Side-chain chemistry at a nanobody interface with an NTF2 family protein

The target was a bacterial protein of the nuclear transport factor 2 (NTF2) family, possibly a single domain of it: MGLDEQVRRVADELEIRNLLARLAQMADDGDLNEYVQLFTEDGSWQGPDGGVRRGRADLLAGAQERRASGIQGPNTNTRHVVTTTVIQLAGDTATGRTYYHYYGNTQGVPEQRTMGVYEDEFRRTAQGWKMARRVIQGPPPP

The starting binder was a nanobody: QVQLQESGGGLVQAGGSLRLSCAASGSISSIYRMGWYRQAPGKQREFVAISSPKGDPVAGSVKGRFTISRDNAKNTVYLQMNSLEPEDTAVYYCNVLGSRGSYWGQGTQVTVSA

Modelled complex:
Amino acid sequence: MGLDEQVRRVADELEIRNLLARLAQMADDGDLNEYVQLFTEDGSWQGPDGGVRRGRADLLAGAQERRASGIQGPNTNTRHVVTTTVIQLAGDTATGRTYYHYYGNTQGVPEQRTMGVYEDEFRRTAQGWKMARRVIQGPPPP
Amino acid sequence: QVQLQESGGGLVQAGGSLRLSCAASGSISSIYRMGWYRQAPGKQREFVAISSPKGDPVAGSVKGRFTISRDNAKNTVYLQMNSLEPEDTAVYYCNVLGSRGSYWGQGTQVTVSA
Repeated sequence: MGLDEQVRRVADELEIRNLLARLAQMADDGDLNEYVQLFTEDGSWQGPDGGVRRGRADLLAGAQERRASGIQGPNTNTRHVVTTTVIQLAGDTATGRTYYHYYGNTQGVPEQRTMGVYEDEFRRTAQGWKMARRVIQGPPPP
Repeated sequence: QVQLQESGGGLVQAGGSLRLSCAASGSISSIYRMGWYRQAPGKQREFVAISSPKGDPVAGSVKGRFTISRDNAKNTVYLQMNSLEPEDTAVYYCNVLGSRGSYWGQGTQVTVSA
């Protein structure tokens, strides 16, 4: 295949990597209504305790709970940092495996509280790439 | 699957109290969290309170007025709503999070008249 397919694959991977960054930033600091739009309508999220949320209304409920619990959100002195990421494209779908760090005390000397892995599935939609399924593997935030 | 039985809603004057309950039954062997959400007409469903091993946070708009509690032997969560205001008028939904998914009750109407 020619240059057009190569360019598409590069563009797709860059878009997915930006999506991963936006997911973390929106969960920590953003509007949760915009956060859930980064998922497909049938998207799912499984937390480190094994609990599963499906669909944007349910995903929103879970994100609201995490904000109310103080484990993420504005003024919580916390931050998720996504890094080390491998993405595998397969047409209109993709998978990703991402290491993340979770920090507290971020307005002082940051303290790493947890480290874990996102096992992600993505889908290309009419509105671009979206998170279709996220499974979090690691200890829950302290 | 999991069945949720909500009760305790109704009509109350401002300043009054109500106690909501939600009993879970069925395939409940791995229930991690139980809580309450509400949806006012024309608005998005919003978080009210959750009971969890790490604590029982409530939404800022109801802090000091609403208290959540849980009876693990009965798999039942309660929402004590005091000092009710007209802005608390909504359908209140029980939510139960477990290993097989999230379960939502049918909702119970709470109406607070001025």

The site on the target took in a helical face running from Asp58 to Ser69, strand residues including Gly50 to Arg54, and the loop residue Asp49, along with Asn33, Pro140 and Pro141. Residues are numbered sequentially along each chain, not by an antibody scheme. Nothing was measured: every structure and outcome here came from a prediction. All mutations were in the binder, and each variant was built on and compared with the working design, the best found up to that point.

The first variant carried Pro57 to Thr in CDR2 and Gly101 to Trp in CDR3, and was predicted to bind less readily. Pro57 had rested against the target's Ser69, and threonine reached Ala68 as well. Gly101 had only grazed the target's Val52 and Arg54, whereas tryptophan lay against Arg54. Elsewhere the binder's Gly98 gained a backbone hydrogen bond to Val52, but its Tyr32, Lys54 and Ser102 lost hydrogen bonds to the target's Asp49, Pro141 and Arg53, respectively. Those losses may have outweighed the added contact, though neither mutation could be blamed individually.

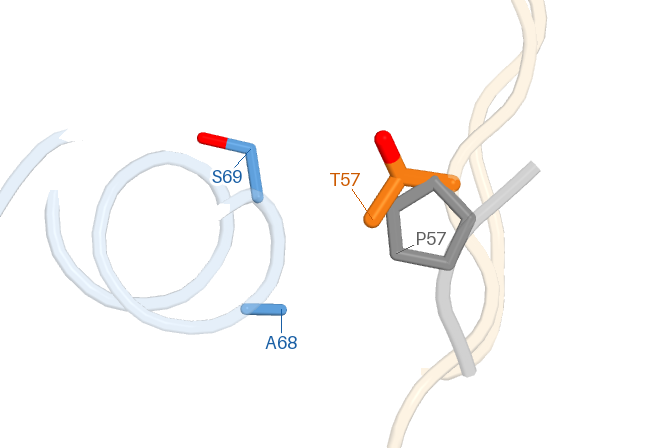
Pro57 to Thr beside the target's Ala68 and Ser69, with the old side chain gray, the new one orange and target residues blue. Here and below, any dashes link polar atoms that lie close in one sampled model; a bond that most other predictions lack is treated as absent in the text.

Taken alone, Asn95 to Thr in CDR3 was expected to bind far less tightly than the working design. Asn95 had hydrogen bonded to the target's Arg53, and with threonine the model could not place the binder reliably. Threonine is also polar, but it is shorter and branches near the backbone, so its hydroxyl may not have reached the arginine.

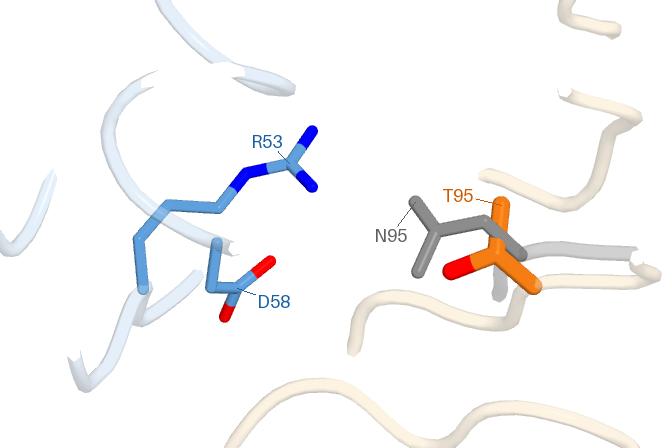
Asn95 to Thr, with the target's Arg53 and Asp58.

The variant combining Arg33 to Ser in CDR1 with Ser102 to Gly in CDR3 showed a large loss in computed affinity. The binder's Arg33 had formed salt bridges with the target's Asp49 and Glu65. Its Ser102 had paired backbone to backbone with the target's Val52 and hydrogen bonded to Arg53 and Asp58. No dependable binding arrangement emerged. Removing either the charge or the hydroxyl could have been responsible.

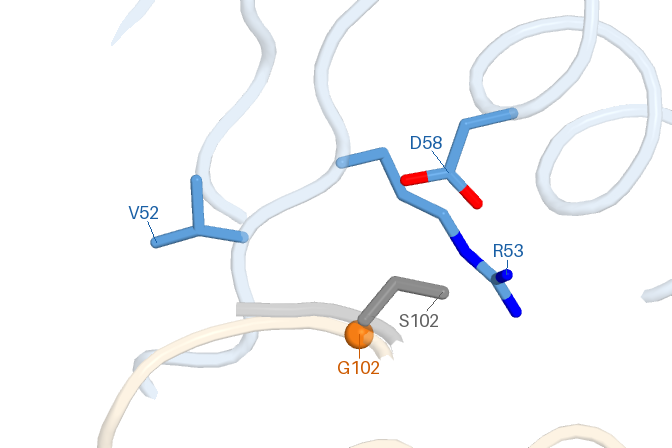
Ser102 to Gly, laid onto the earlier design's pose, with the target's Val52, Arg53 and Asp58.

Pro57 to Val pushed predicted binding upward, and this variant became the working design. Valine touched the target's Ala68 in addition to Ser69, and a small hydrophobic side chain plausibly suited the methyl group of that alanine. The gain came even though the binder's Tyr32 stopped packing against Asp49 and its Lys54 lost the hydrogen bond to Pro141. Threonine had reached the same helix residues in the first variant, but the accompanying tryptophan prevented a clean comparison.

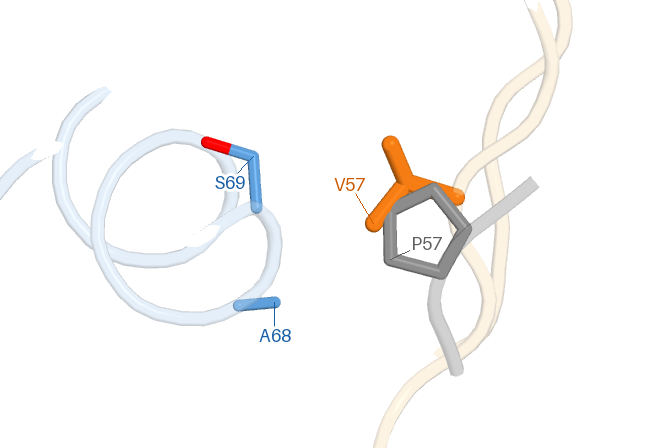
Pro57 to Val, with the target's Ala68 and Ser69.

The CDR3 substitutions Ser99 to Asn and Ser102 to Gly together sharply reduced predicted affinity. Ser99 had only brushed the target's Gly50 and Val52, while Ser102 had been hydrogen bonded to Asp58 and the Val52 backbone. The model found no convincing complex. Suspicion fell on Gly102, now common to two such variants, because glycine lacks the hydroxyl and makes a backbone more flexible. It had not been tested by itself, however.

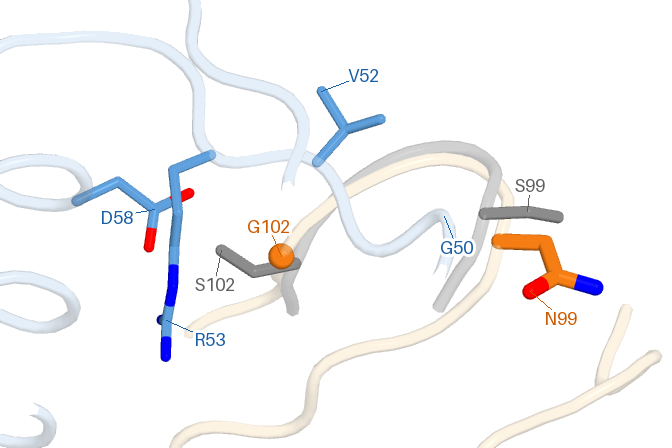
Ser102 to Gly and Ser99 to Asn, with the target's Gly50, Val52, Arg53 and Asp58.

With Tyr32 to Ile in CDR1 and Asn95 to Tyr, the binder was predicted to engage the target less readily. Tyr32 had lain against the target's Gly50 and Gly51, and isoleucine shifted that contact to Asp49 and Gly50. Tyr95 kept the hydrogen bond to the target's Arg53 and added one to Asp58. An extra hydrogen bond therefore did not guarantee a better design. The bulky ring at 95 or the branched side chain at 32 may have fitted poorly, but the contacts did not settle the matter.

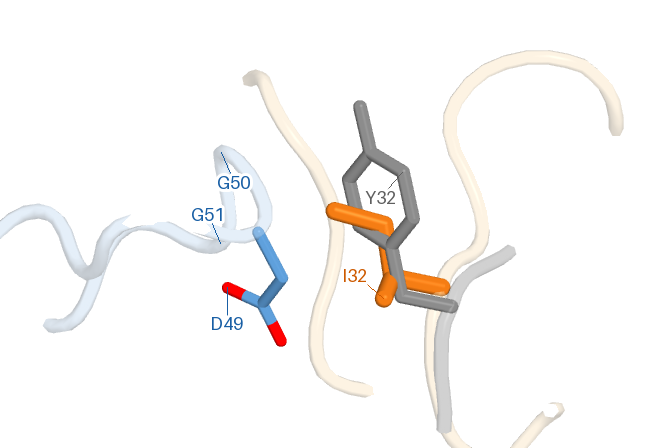
Tyr32 to Ile, with the target's Asp49, Gly50 and Gly51.

A variant with Pro53 to Ala in CDR2 and Gly98 to Leu in CDR3 was likewise expected to bind less tightly than the working design. The binder's position 53 made no consistent contact with either side chain, and Leu98 kept the backbone hydrogen bonding that Gly98 made with the target's Val52. The contacts did not explain the loss. Proline restricts a backbone and glycine permits unusual angles, so a change in loop shape was one possibility.

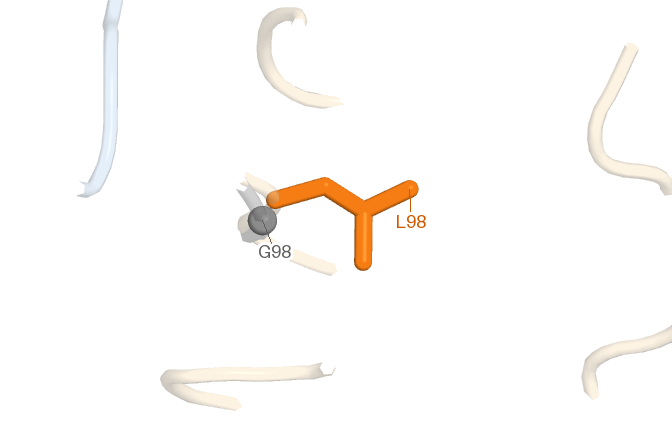
Gly98 to Leu, with no target residue close enough to be drawn.

Ile50 to Val in CDR2 and Arg100 to Glu in CDR3, modelled together against the target, gave a gain in affinity, and both were carried forward. Valine packed against the target's Glu65 as isoleucine had. The backbone of Arg100 had hydrogen bonded to the target's Arg54, whereas Glu100 made no persistent contact in this variant. Replacing a positive charge with a negative one near the target's Arg53 and Arg54 may have helped at a distance, but no new salt bridge appeared, and the smaller residue at 50 could also have contributed.

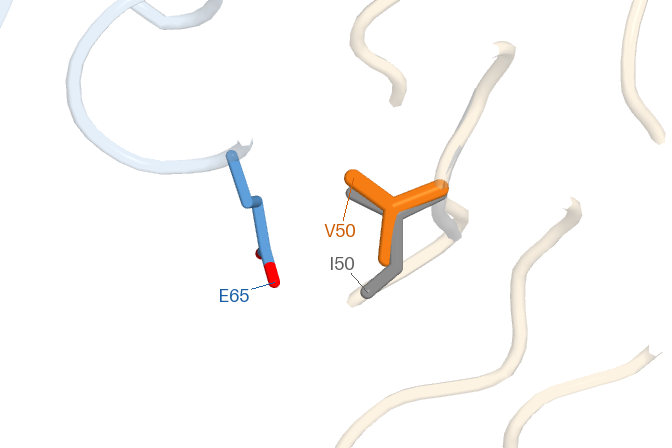
Ile50 to Val, with the target's Glu65.

Tyr32 to Leu with Ser99 to Lys moved predicted binding upward, and both joined the working design. Leucine gave up the tyrosine's contacts with the target's Gly50 and Gly51 and settled against Asp49. Lysine packed against Gly50, which serine had scarcely reached, so the pair may have covered this stretch better between them. The binder's Arg33 also came close to the like charge of the target's Arg53, evidently at a tolerable cost. Neither mutation could claim the gain alone.

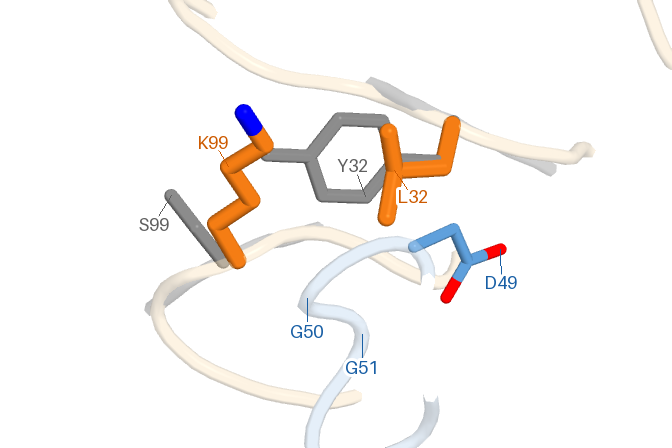
Tyr32 to Leu and Ser99 to Lys, with the target's Asp49, Gly50 and Gly51.

The substitutions Arg33 to Gly and Val57 to Ile greatly reduced computed affinity, leaving no trustworthy model of the complex. Glycine removed the side chain that had bridged to the target's Asp49 and Glu65. Isoleucine added just one carbon where valine had met the target's Ala68 and Ser69. The lost charge was the likelier cause, though this variant could not separate the two.

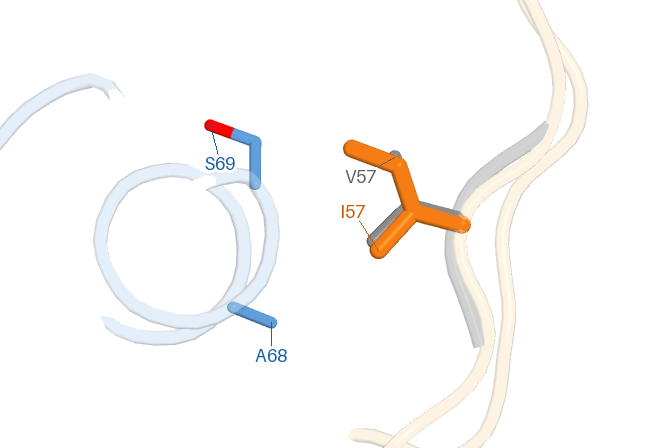
Val57 to Ile, laid onto the earlier design's pose, with the target's Ala68 and Ser69.

Given only Ser102 to His, the binder was predicted to bind far less readily. Serine had been hydrogen bonded to the target's Arg53, Asp58 and Val52 backbone, and with histidine the binder's placement became uncertain. Histidine can form hydrogen bonds too, but its ring may have been too large to sit beside the paired backbones. Together with the glycine variants, this suggested that the position needed to be both small and polar.

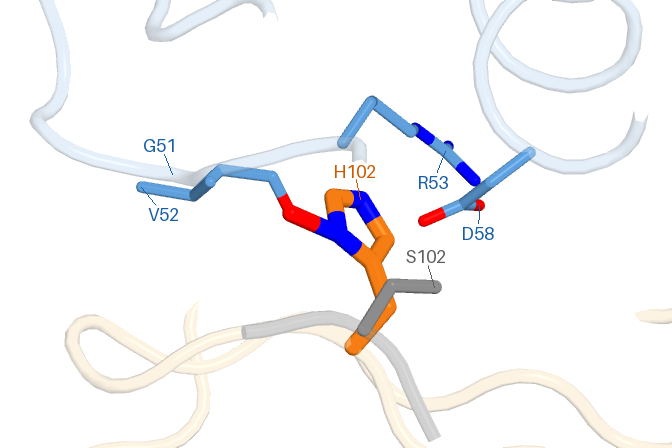
Ser102 to His, with the target's Gly51, Val52, Arg53 and Asp58.

On its own, Arg33 to Gly was expected to bind far less tightly than the working design, and again no reliable complex formed. This mutation was thus enough to account for the earlier result with Ile57. Relieving the close approach to the target's Arg53 apparently did not make up for losing the salt bridges to Asp49 and Glu65 and the packing along Glu65.

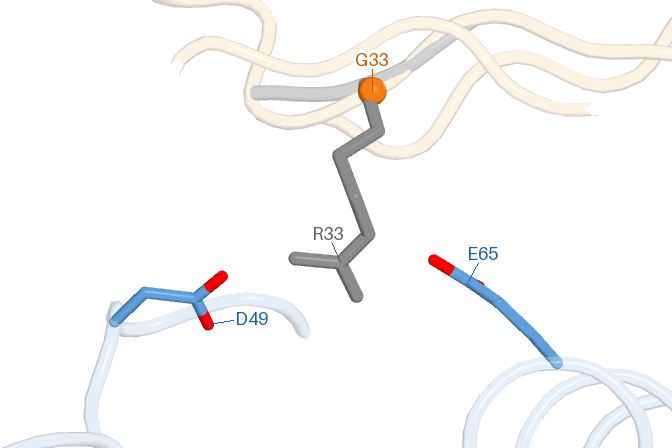
Arg33 to Gly, laid onto the earlier design's pose, with the target's Asp49 and Glu65.

The Asn95 to Gly variant showed a large loss in modelled affinity. Glycine had no side chain to replace the hydrogen bond to the target's Arg53, and the model gave no credible arrangement. Threonine had behaved similarly, while the tyrosine variant, which still reached Arg53, had stayed in place despite its weaker prediction. Reaching that arginine with a polar group therefore seemed important.

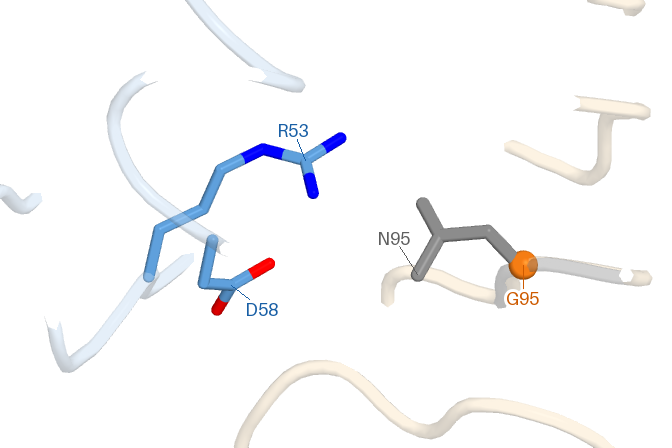
Asn95 to Gly, laid onto the earlier design's pose, with the target's Arg53 and Asp58.

Arg33 to Ile with Leu97 to Phe in CDR3 pushed predicted binding steeply downward, and the binder could not be positioned with any certainty. Isoleucine offered bulk but no charge to the target's Asp49 and Glu65. Leu97 had packed against the target's Gly51 and Arg53, where phenylalanine might have been crowded. Since losing Arg33 had already been enough for such an outcome, little could be concluded about position 97.

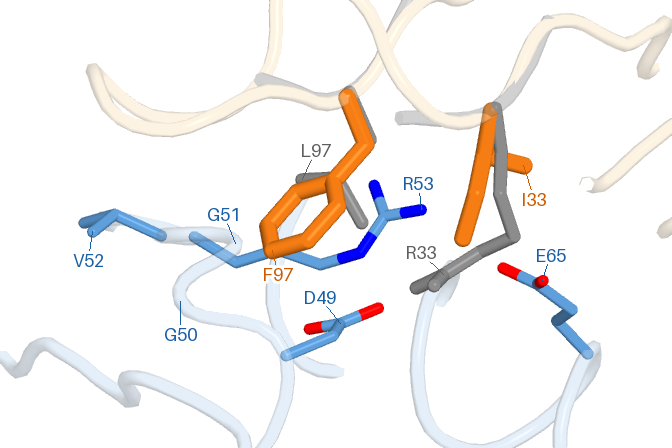
Leu97 to Phe and Arg33 to Ile, laid onto the earlier design's pose, with the target's Asp49, Gly50 to Arg53, and Glu65.

The substitutions Arg33 to Lys and Val57 to Ile were about neutral for predicted affinity, and neither was kept. Lysine preserved the salt bridge and packing with the target's Glu65, while giving up both the bridge to Asp49 and the close approach to Arg53. Isoleucine touched the target's Ala68 and Ser69 as valine had. Unlike the serine, glycine and isoleucine variants at 33, this one held its place, suggesting that a long, positive side chain reaching Glu65 was the main requirement.

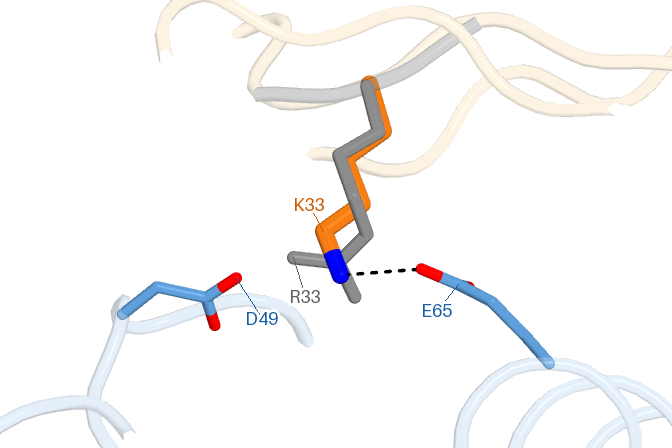
Arg33 to Lys, with the target's Asp49 and Glu65.

The best design overall carried Tyr32 to Leu, Ile50 to Val, Pro57 to Val, Ser99 to Lys and Arg100 to Glu. It was predicted to bind far better than the start, with a confidently modelled interface in which Glu100 did make the backbone hydrogen bond to the target's Arg54.

Its sequence was: QVQLQESGGGLVQAGGSLRLSCAASGSISSILRMGWYRQAPGKQREFVAVSSPKGDVVAGSVKGRFTISRDNAKNTVYLQMNSLEPEDTAVYYCNVLGKEGSYWGQGTQVTVSA

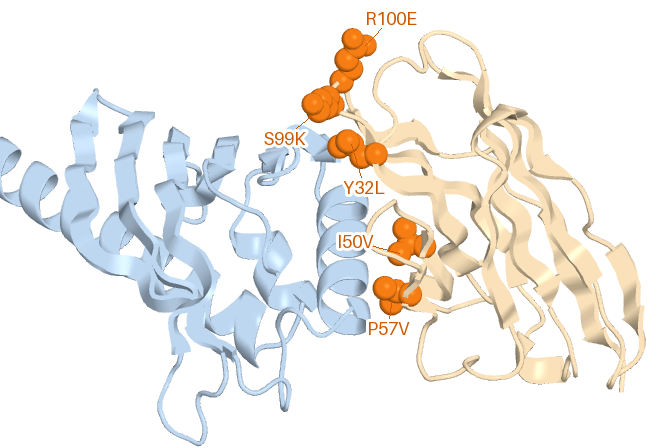
The final complex, with the target pale blue, the binder pale orange and side chains that differ from the start as orange spheres.

For this target, the predictions favored three polar anchors on the binder: arginine, or possibly lysine, at 33 facing the target's Glu65 and Asp49; asparagine at 95 reaching Arg53; and serine at 102 meeting Arg53, Asp58 and the Val52 backbone. The binder's framework residues Tyr37, Phe47 and Trp104 lay against the target helix, although they were never varied. Around this core, the predictions favored a small hydrophobic residue at 57 against the target's Ala68 and Ser69, and, as pairs only, Val50 with Glu100 and Leu32 with Lys99. They argued against removing the positive charge at 33, shortening the side chain at 95, or replacing Ser102 with a ring or, less certainly, with glycine.